Variants of a minibinder against Populus protein LURP-one-related 17-like

Target, protein LURP-one-related 17-like from Populus: MVFFLKSLSRSVHDQEHHHEPVAEDEVETRINDGTCTTLTVWRKSLLISCNGFTVINSCGDLVYRVDNYIDRPDELVLMDGSGKSILTMRRRKKLGVPVHNWFVYEGEVGNYCETNKLSKKPIWCVRKNINILQTNHNVLAYVFRGSTDKRHSFVIEGSYTRRSCKVIGGSRKVLAEIKRKEAMVEGISYGVEVFVLNVEPGFDPGFAMGLLLILDQMFP

Starting minibinder, 63 residues: GNEEKIKELFEVMEDFDKIYKKSERIAKEIGTEEAMEKLREIRLIFAGATLPAIQMIYKLMNQ

A model of the two together, with the target as the first chain:
Amino acid sequence: MVFFLKSLSRSVHDQEHHHEPVAEDEVETRINDGTCTTLTVWRKSLLISCNGFTVINSCGDLVYRVDNYIDRPDELVLMDGSGKSILTMRRRKKLGVPVHNWFVYEGEVGNYCETNKLSKKPIWCVRKNINILQTNHNVLAYVFRGSTDKRHSFVIEGSYTRRSCKVIGGSRKVLAEIKRKEAMVEGISYGVEVFVLNVEPGFDPGFAMGLLLILDQMFP
Amino acid sequence: GNEEKIKELFEVMEDFDKIYKKSERIAKEIGTEEAMEKLREIRLIFAGATLPAIQMIYKLMNQ
Repeated sequence: MVFFLKSLSRSVHDQEHHHEPVAEDEVETRINDGTCTTLTVWRKSLLISCNGFTVINSCGDLVYRVDNYIDRPDELVLMDGSGKSILTMRRRKKLGVPVHNWFVYEGEVGNYCETNKLSKKPIWCVRKNINILQTNHNVLAYVFRGSTDKRHSFVIEGSYTRRSCKVIGGSRKVLAEIKRKEAMVEGISYGVEVFVLNVEPGFDPGFAMGLLLILDQMFP
Repeated sequence: GNEEKIKELFEVMEDFDKIYKKSERIAKEIGTEEAMEKLREIRLIFAGATLPAIQMIYKLMNQ
């Protein structure tokens, strides 16, 4: 309990100041044993008056959280259960272009002021598909390694608003899938939405969650 | 059945939100730094209660 409350306190203080993560020594090993990872995603921050997400694993343990602050609409931070930042996603707009490119960074990305050179390079870039007149109506977004790669590594297809979409890699292999939680239609009526993220062995669940967060911003 | 219990737990989480919003309004009306500090403590208490409620719902969903 104390460590959980301490991690929440750190999230509250992020509204005003930068913080240093406090690592808890109870870190469970993520074993790739050939089984799928199933994450249940609540579209609800643990902090009241915040938008965000709470993510639990099949054992019921808190594995990820997101607290979205209103004054940072172009930045998302994925945290682990202890409140340590795992990924930072930042949106860049081109002037006069409706397409939003999202960049994924490992860990924290320093000051959001952005008047200085970025001290970190993005590890992924996610581009919304805007070519709806082409034959690829099913494609939601393309995922590129780094900021300069010209060939996508993954494509995201389906419908996020229906909670039915897949992350597809080479040879059309499905690496992760967002699905509606069965028998949870009534849950939506309470202002809380719950759905499922399935992640194939060998694909990073944290990265899959980062893609989900970007989709939630791209397709409200 | 479990569906009724699940609905009730969602209502409990809604009630946390309502109680916090009332506390927030009162703390702002008081307007002191001490009141705002206590409001932050209240927010953490409700966050601490929300996670167990989610975990209870999850467990009921899987029965």

The site centres on target strand residues T40, W42, T54 and I56 and the loop from K44 to S49. It extends to a helix carrying F4 and L8 and to the region around Y190. In the starting design, binder helix 1 lies against target Y190, K44 and I48, while helix 2 covers the loop and strands and reaches F4 and L8. All structures are predicted, and every binding outcome is inferred from them rather than measured. Each trial mutates the parent sequence, meaning the best design up to that point.

Trial 1. I54->M changes a helix 2 residue that rests on target W42 and T54. The mutation is predicted to be beneficial and enters the parent sequence. Methionine retains both contacts and also reaches target K44 and L46, while binder Y58 loses contact with target I56. The longer, flexible nonpolar chain probably fits the space between strands and loop better in this background.

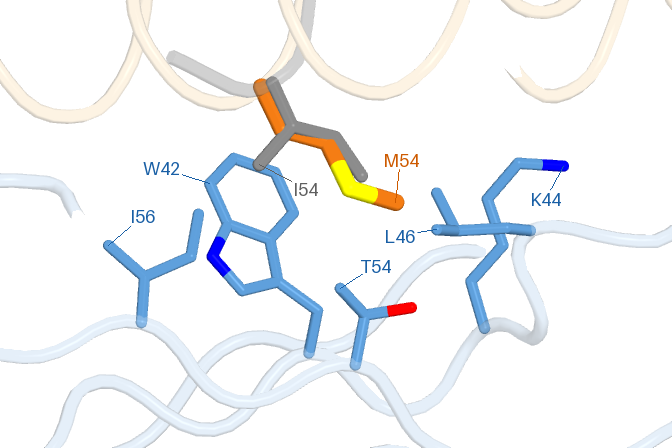
I54->M beside target W42, K44, L46 and T54, with the old side chain in gray, the new one in orange and target residues in blue. Dashes in these pictures mark polar contacts in a single prediction; the text goes by what most predictions agree on, which may be fewer bonds.

Trial 2. F10->Y adds a hydroxyl to the helix 1 ring that contacts target W42, E186, G187, Y190 and V192. The change is predicted to be neutral and is not kept. Tyrosine holds all these contacts except E186. Elsewhere, binder Y58 regains target I56, and binder L44 and M61 part from target L8 and A183, respectively. The shared aromatic ring seems to supply what matters here.

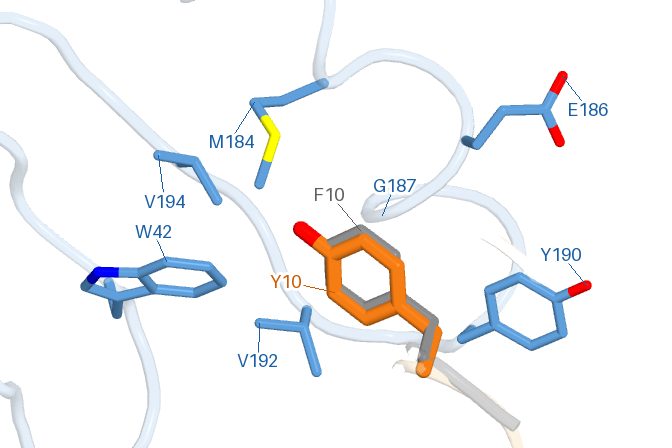
F10->Y among target W42, E186, G187, Y190 and V192.

Trial 3. D17->F replaces a helix 1 aspartate that forms a salt bridge with target K44 and touches I48. The variant is a much poorer predicted binder, so D17 stays. No reliable placement on the target emerges, leaving the new contacts unknown. Putting a bulky, uncharged ring where a small acid meets a lysine plausibly costs both fit and charge complementarity.

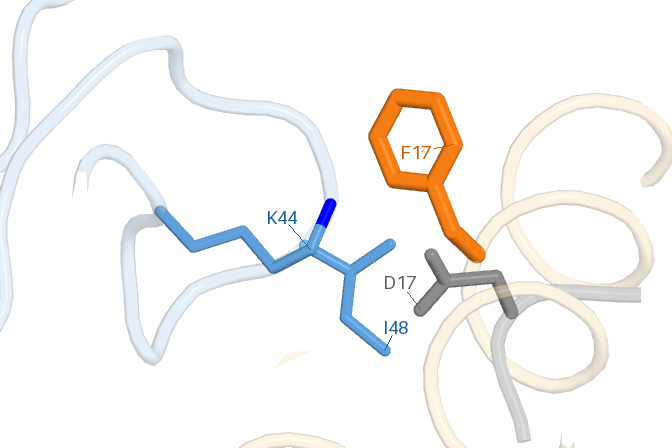
D17->F with target K44 and I48.

Trial 4. M54->K puts a charge in place of the methionine lying against target W42, K44, L46 and T54. This is predicted to weaken binding greatly, and the parent sequence is unchanged. The modelled complex is too uncertain for contacts to be assigned. A likely cause is the cost of burying a positive charge beside target W42 and L46, close to the target's own K44.

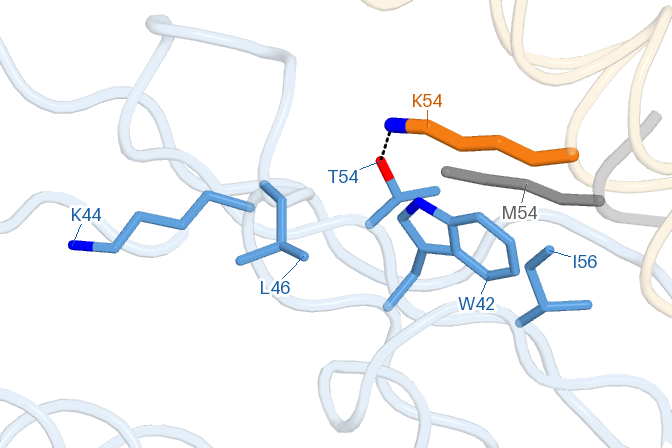
M54->K with target W42, K44, L46 and T54.

Trial 5. R43->D shortens and reverses the charge of a helix 2 residue that hydrogen-bonds to the backbone of target I48. The variant ranks far higher and becomes the parent sequence. D43 hydrogen-bonds to the target backbone at I48 and S49 and to the S49 side chain, and it sits against L47 and S49. A short carboxylate can accept hydrogen bonds from backbone amides and a serine hydroxyl, which probably suits this loop better than the long arginine donor does.

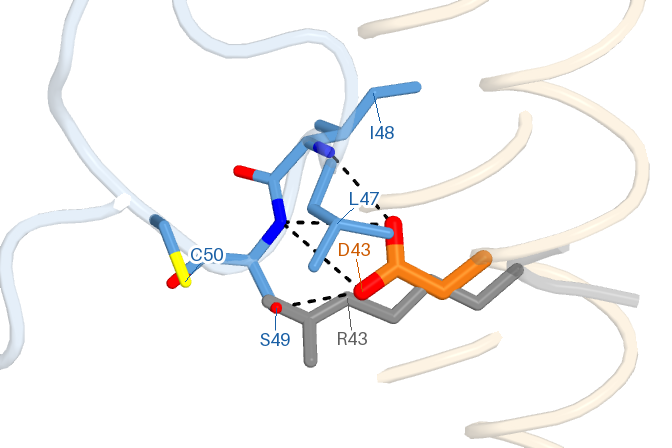
R43->D next to target L47, I48, S49 and C50.

Trial 6. M54->S substitutes a small polar residue for the methionine spanning target W42, K44, L46 and T54. The mutation is predicted to be strongly deleterious and is dropped. Serine reaches only W42, and contacts from binder E14 to target Y190 and from binder I57 to target M184 also disappear. The short side chain presumably leaves the pocket underfilled.

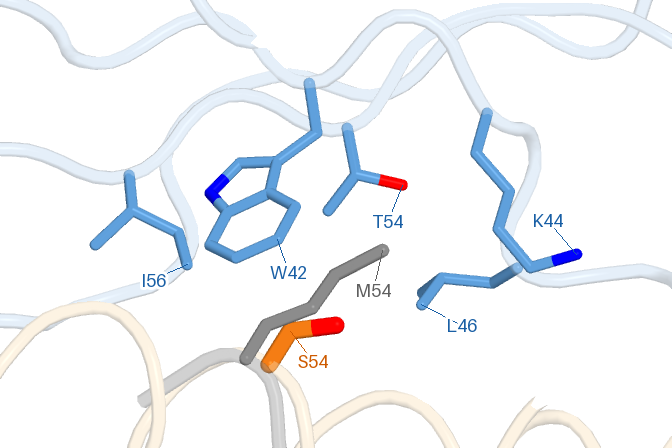
M54->S facing target W42, K44, L46 and T54.

Trial 7. F10->Y recurs in the D43 background, where F10 touches target W42, M184, G187, Y190 and V192. The variant ranks about level with the parent sequence, which keeps phenylalanine. Tyrosine contacts the same residues and gains no hydrogen bond to the target, suggesting that the hydroxyl is accommodated but adds little.

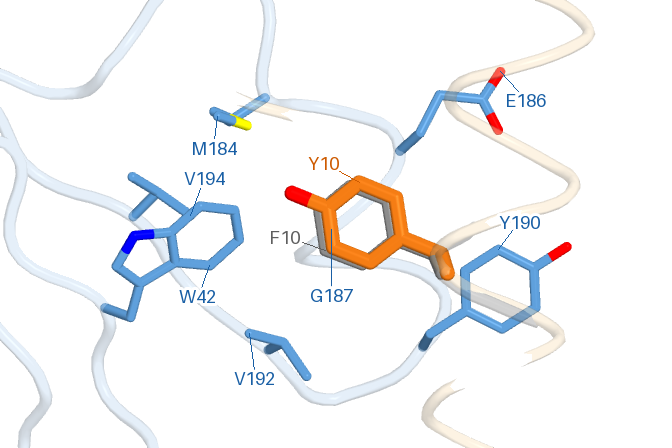
F10->Y among target W42, M184, G187, Y190 and V192.

Trial 8. M54->K also recurs with D43 present, replacing the methionine that contacts target W42, K44, L46 and T54. It is predicted to diminish binding sharply and is not retained. Lysine lies against W42 and T54 and hydrogen-bonds to T54 and the K44 backbone. Binder E3, A47 and N62 gain contacts with target V185, L47 and K181, respectively, whereas binder K7 loses target Y190 and binder F10 loses target M184 and G187. The new hydrogen bonds apparently cannot repay the cost of removing a charged amine from water.

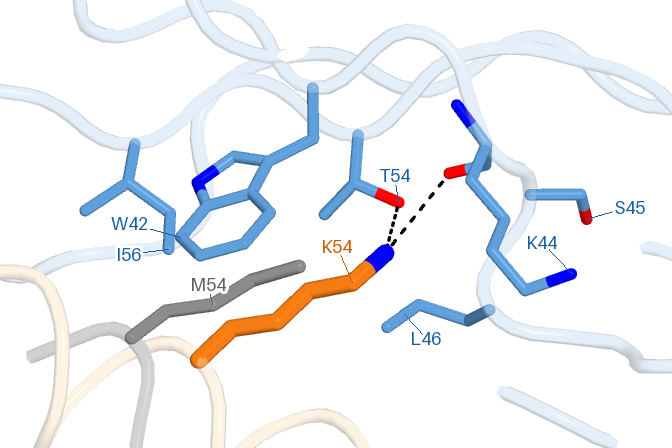
M54->K with target W42, K44, S45, L46 and T54.

Trial 9. M54->Q places a neutral amide of similar length where methionine meets target W42, K44, L46 and T54. The result is a poorer predicted binder, and M54 remains. Glutamine keeps W42 and T54 but loses the loop residues K44 and L46. Its penalty is smaller than those of serine and lysine, consistent with a pocket that prefers both adequate bulk and nonpolar character.

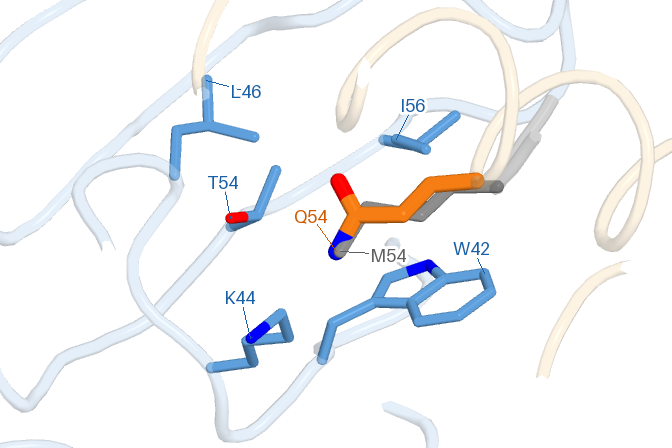
M54->Q beside target W42, K44, L46 and T54.

Trial 10. Y58->T replaces a helix 2 tyrosine that covers target T40, I56, S58 and G60 and hydrogen-bonds to the S58 backbone. The mutation is predicted to strengthen binding and is carried forward. Threonine still touches T40 and I56 and now hydrogen-bonds to target W42. Binder M13 gains target W42, binder M61 gains target V194, and binder N62 hydrogen-bonds to target K181. In exchange, binder F10 and I57 lose target M184, and binder T50 eases away from target L46. The smaller residue may let the end of the helix settle against the strands while supplying a polar partner for the tryptophan.

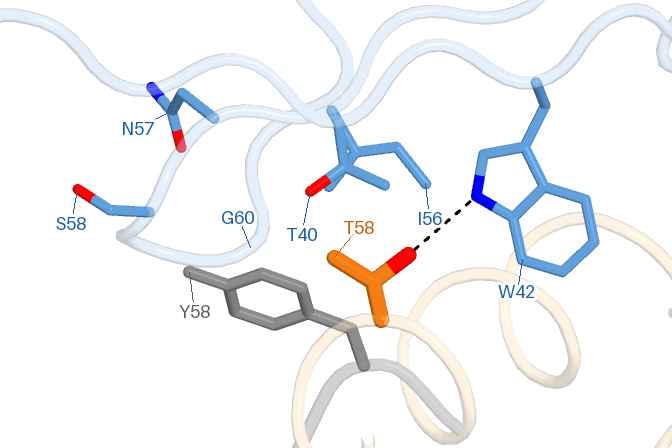
Y58->T with target T40, W42, I56, S58 and G60.

Trial 11. L44->W enlarges a helix 2 residue that contacts target L8 and S9. Predicted binding is essentially unchanged, and leucine is retained. Tryptophan keeps L8, gives up S9 and reaches target L5 and L47. This part of the interface appears to have room for a large ring without rewarding it.

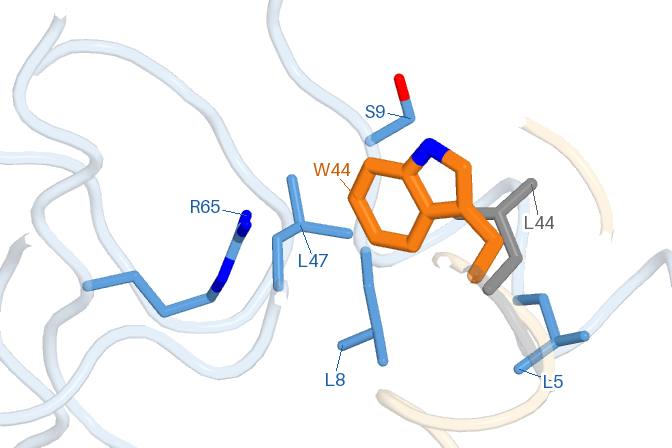
L44->W near target L5, L8, S9 and L47.

Trial 12. R40->V alters a helix 2 arginine that has no persistent contact with the target. The mutation is predicted to be neutral and is not adopted. Valine likewise makes no lasting contact, so the position probably contributes little to the interface.

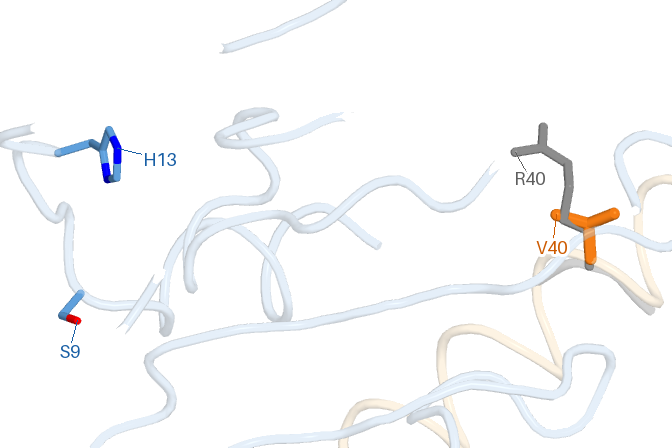
R40->V with target S9 and H13.

Trial 13. A47->Q lengthens a helix 2 residue that sits on target L46. The variant ranks alongside the parent sequence, which stays as it is. Glutamine maintains L46, adds target L47 and hydrogen-bonds to target R65. These gains may be offset by the cost of ordering and desolvating a flexible polar chain.

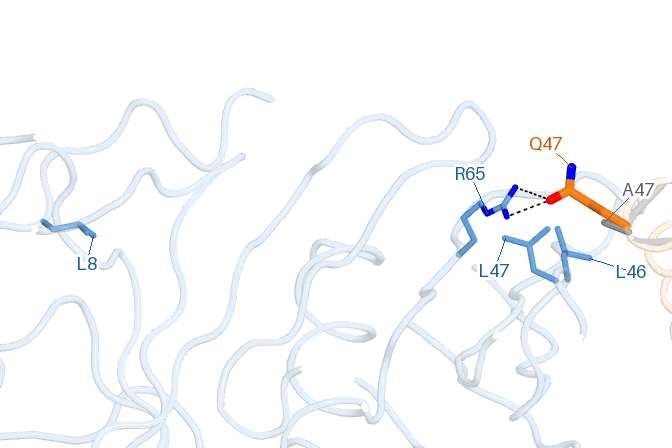
A47->Q beside target L46, L47 and R65.

Trial 14. M54->I restores the starting residue, now with D43 and T58 present, where methionine touches target W42, K44, L46 and T54. The change is predicted to be neutral, and the parent sequence keeps M54. Isoleucine contacts target W42, T54 and I56. Binder D17 loses its salt bridge to target K44, binder M61 loses target A183 and V194, and binder E3 approaches the like-charged target E186. The contacts do not explain why these changes cost so little. Set against trial 1, the result suggests that methionine's advantage depends on the surrounding sequence, and it implies that the penalty in trial 3 may involve more than a lost salt bridge.

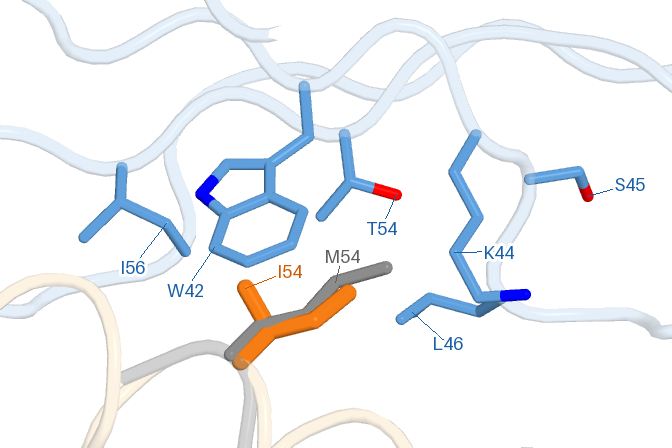
M54->I with target W42, K44, L46, T54 and I56.

Trial 15. G48->E adds an acidic side chain at a helix 2 position that only grazes target L8. Binding is predicted to be neither boosted nor diminished, so glycine stays. Glutamate lies against target F4 and L5 and hydrogen-bonds to the L5 backbone. Such contacts may be too peripheral to affect the ranking.

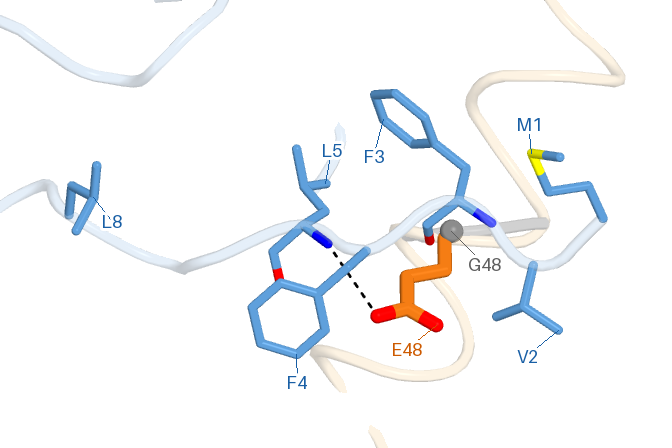
G48->E near target F4, L5 and L8.

Trial 16. T50->N exchanges a helix 2 threonine that is in marginal contact with target K44 and L46. The variant is a comparable predicted binder and is not carried forward. Asparagine hydrogen-bonds to the backbone of target L46, perhaps merely replacing a bond that would otherwise be made to water.

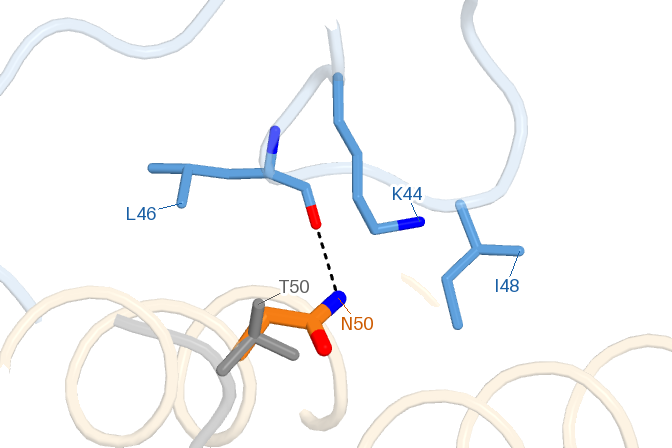
T50->N with target K44, L46 and I48.

Trial 17. A47->T introduces a branched side chain in place of the alanine resting on target L46. This variant ranks lower, and alanine is kept. Threonine touches target L46 and L47, but binder D43 loses its contact with target L47 and its hydrogen bond to the S49 backbone. Binder E3 also comes near the like charge of target E186. Since the longer glutamine is tolerated, the likely problem is branching close to the backbone, which may disturb the fit of D43 one helical turn away.

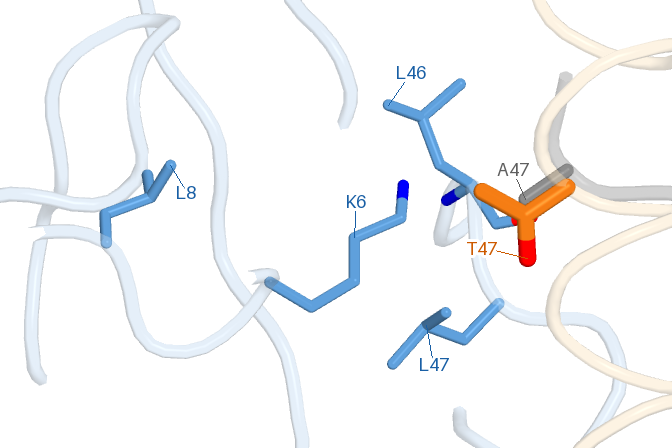
A47->T beside target L8, L46 and L47.

The best design overall is the one produced in trial 10, carrying R43->D + I54->M + Y58->T. It ranks far higher than the starting design, and its interface is predicted with confidence.

Final sequence: GNEEKIKELFEVMEDFDKIYKKSERIAKEIGTEEAMEKLREIDLIFAGATLPAMQMITKLMNQ

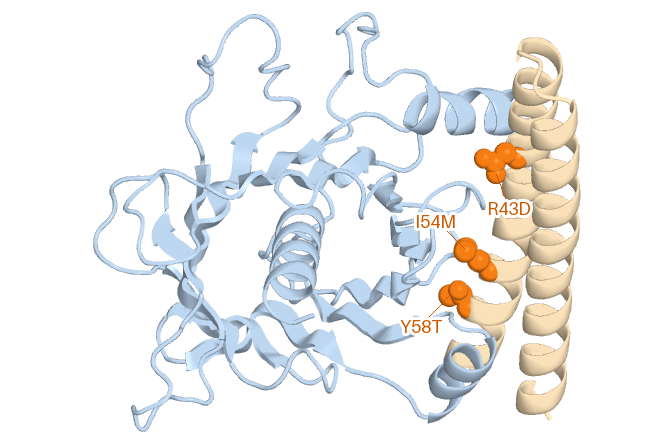
The whole final complex, with the target in pale blue, the binder in pale orange and the side chains of R43->D + I54->M + Y58->T as orange spheres.

The predictions favor a binder that combines nonpolar packing around target W42 with short polar side chains at specific points. On helix 2, aspartate at position 43 gives the largest predicted gain and engages the target loop at I48 and S49. Binder position 54 calls for a sizeable hydrophobic residue, with methionine preferred in the starting background and isoleucine comparable once D43 and T58 are present. At binder position 58, a compact threonine that hydrogen-bonds to target W42 is favored over tyrosine. On helix 1, either phenylalanine or tyrosine serves at position 10 against target Y190 and V192, and aspartate suits position 17 opposite target K44.

The predictions disfavor a charged or polar residue at binder position 54, phenylalanine at 17 and threonine at 47, where alanine or glutamine is accepted. The substitutions tried at binder positions 40, 44, 48 and 50 make little difference, even when they add a hydrogen bond. For this target, predicted binding depends more on matching size and polarity at the W42 pocket and the adjoining loop than on collecting additional contacts.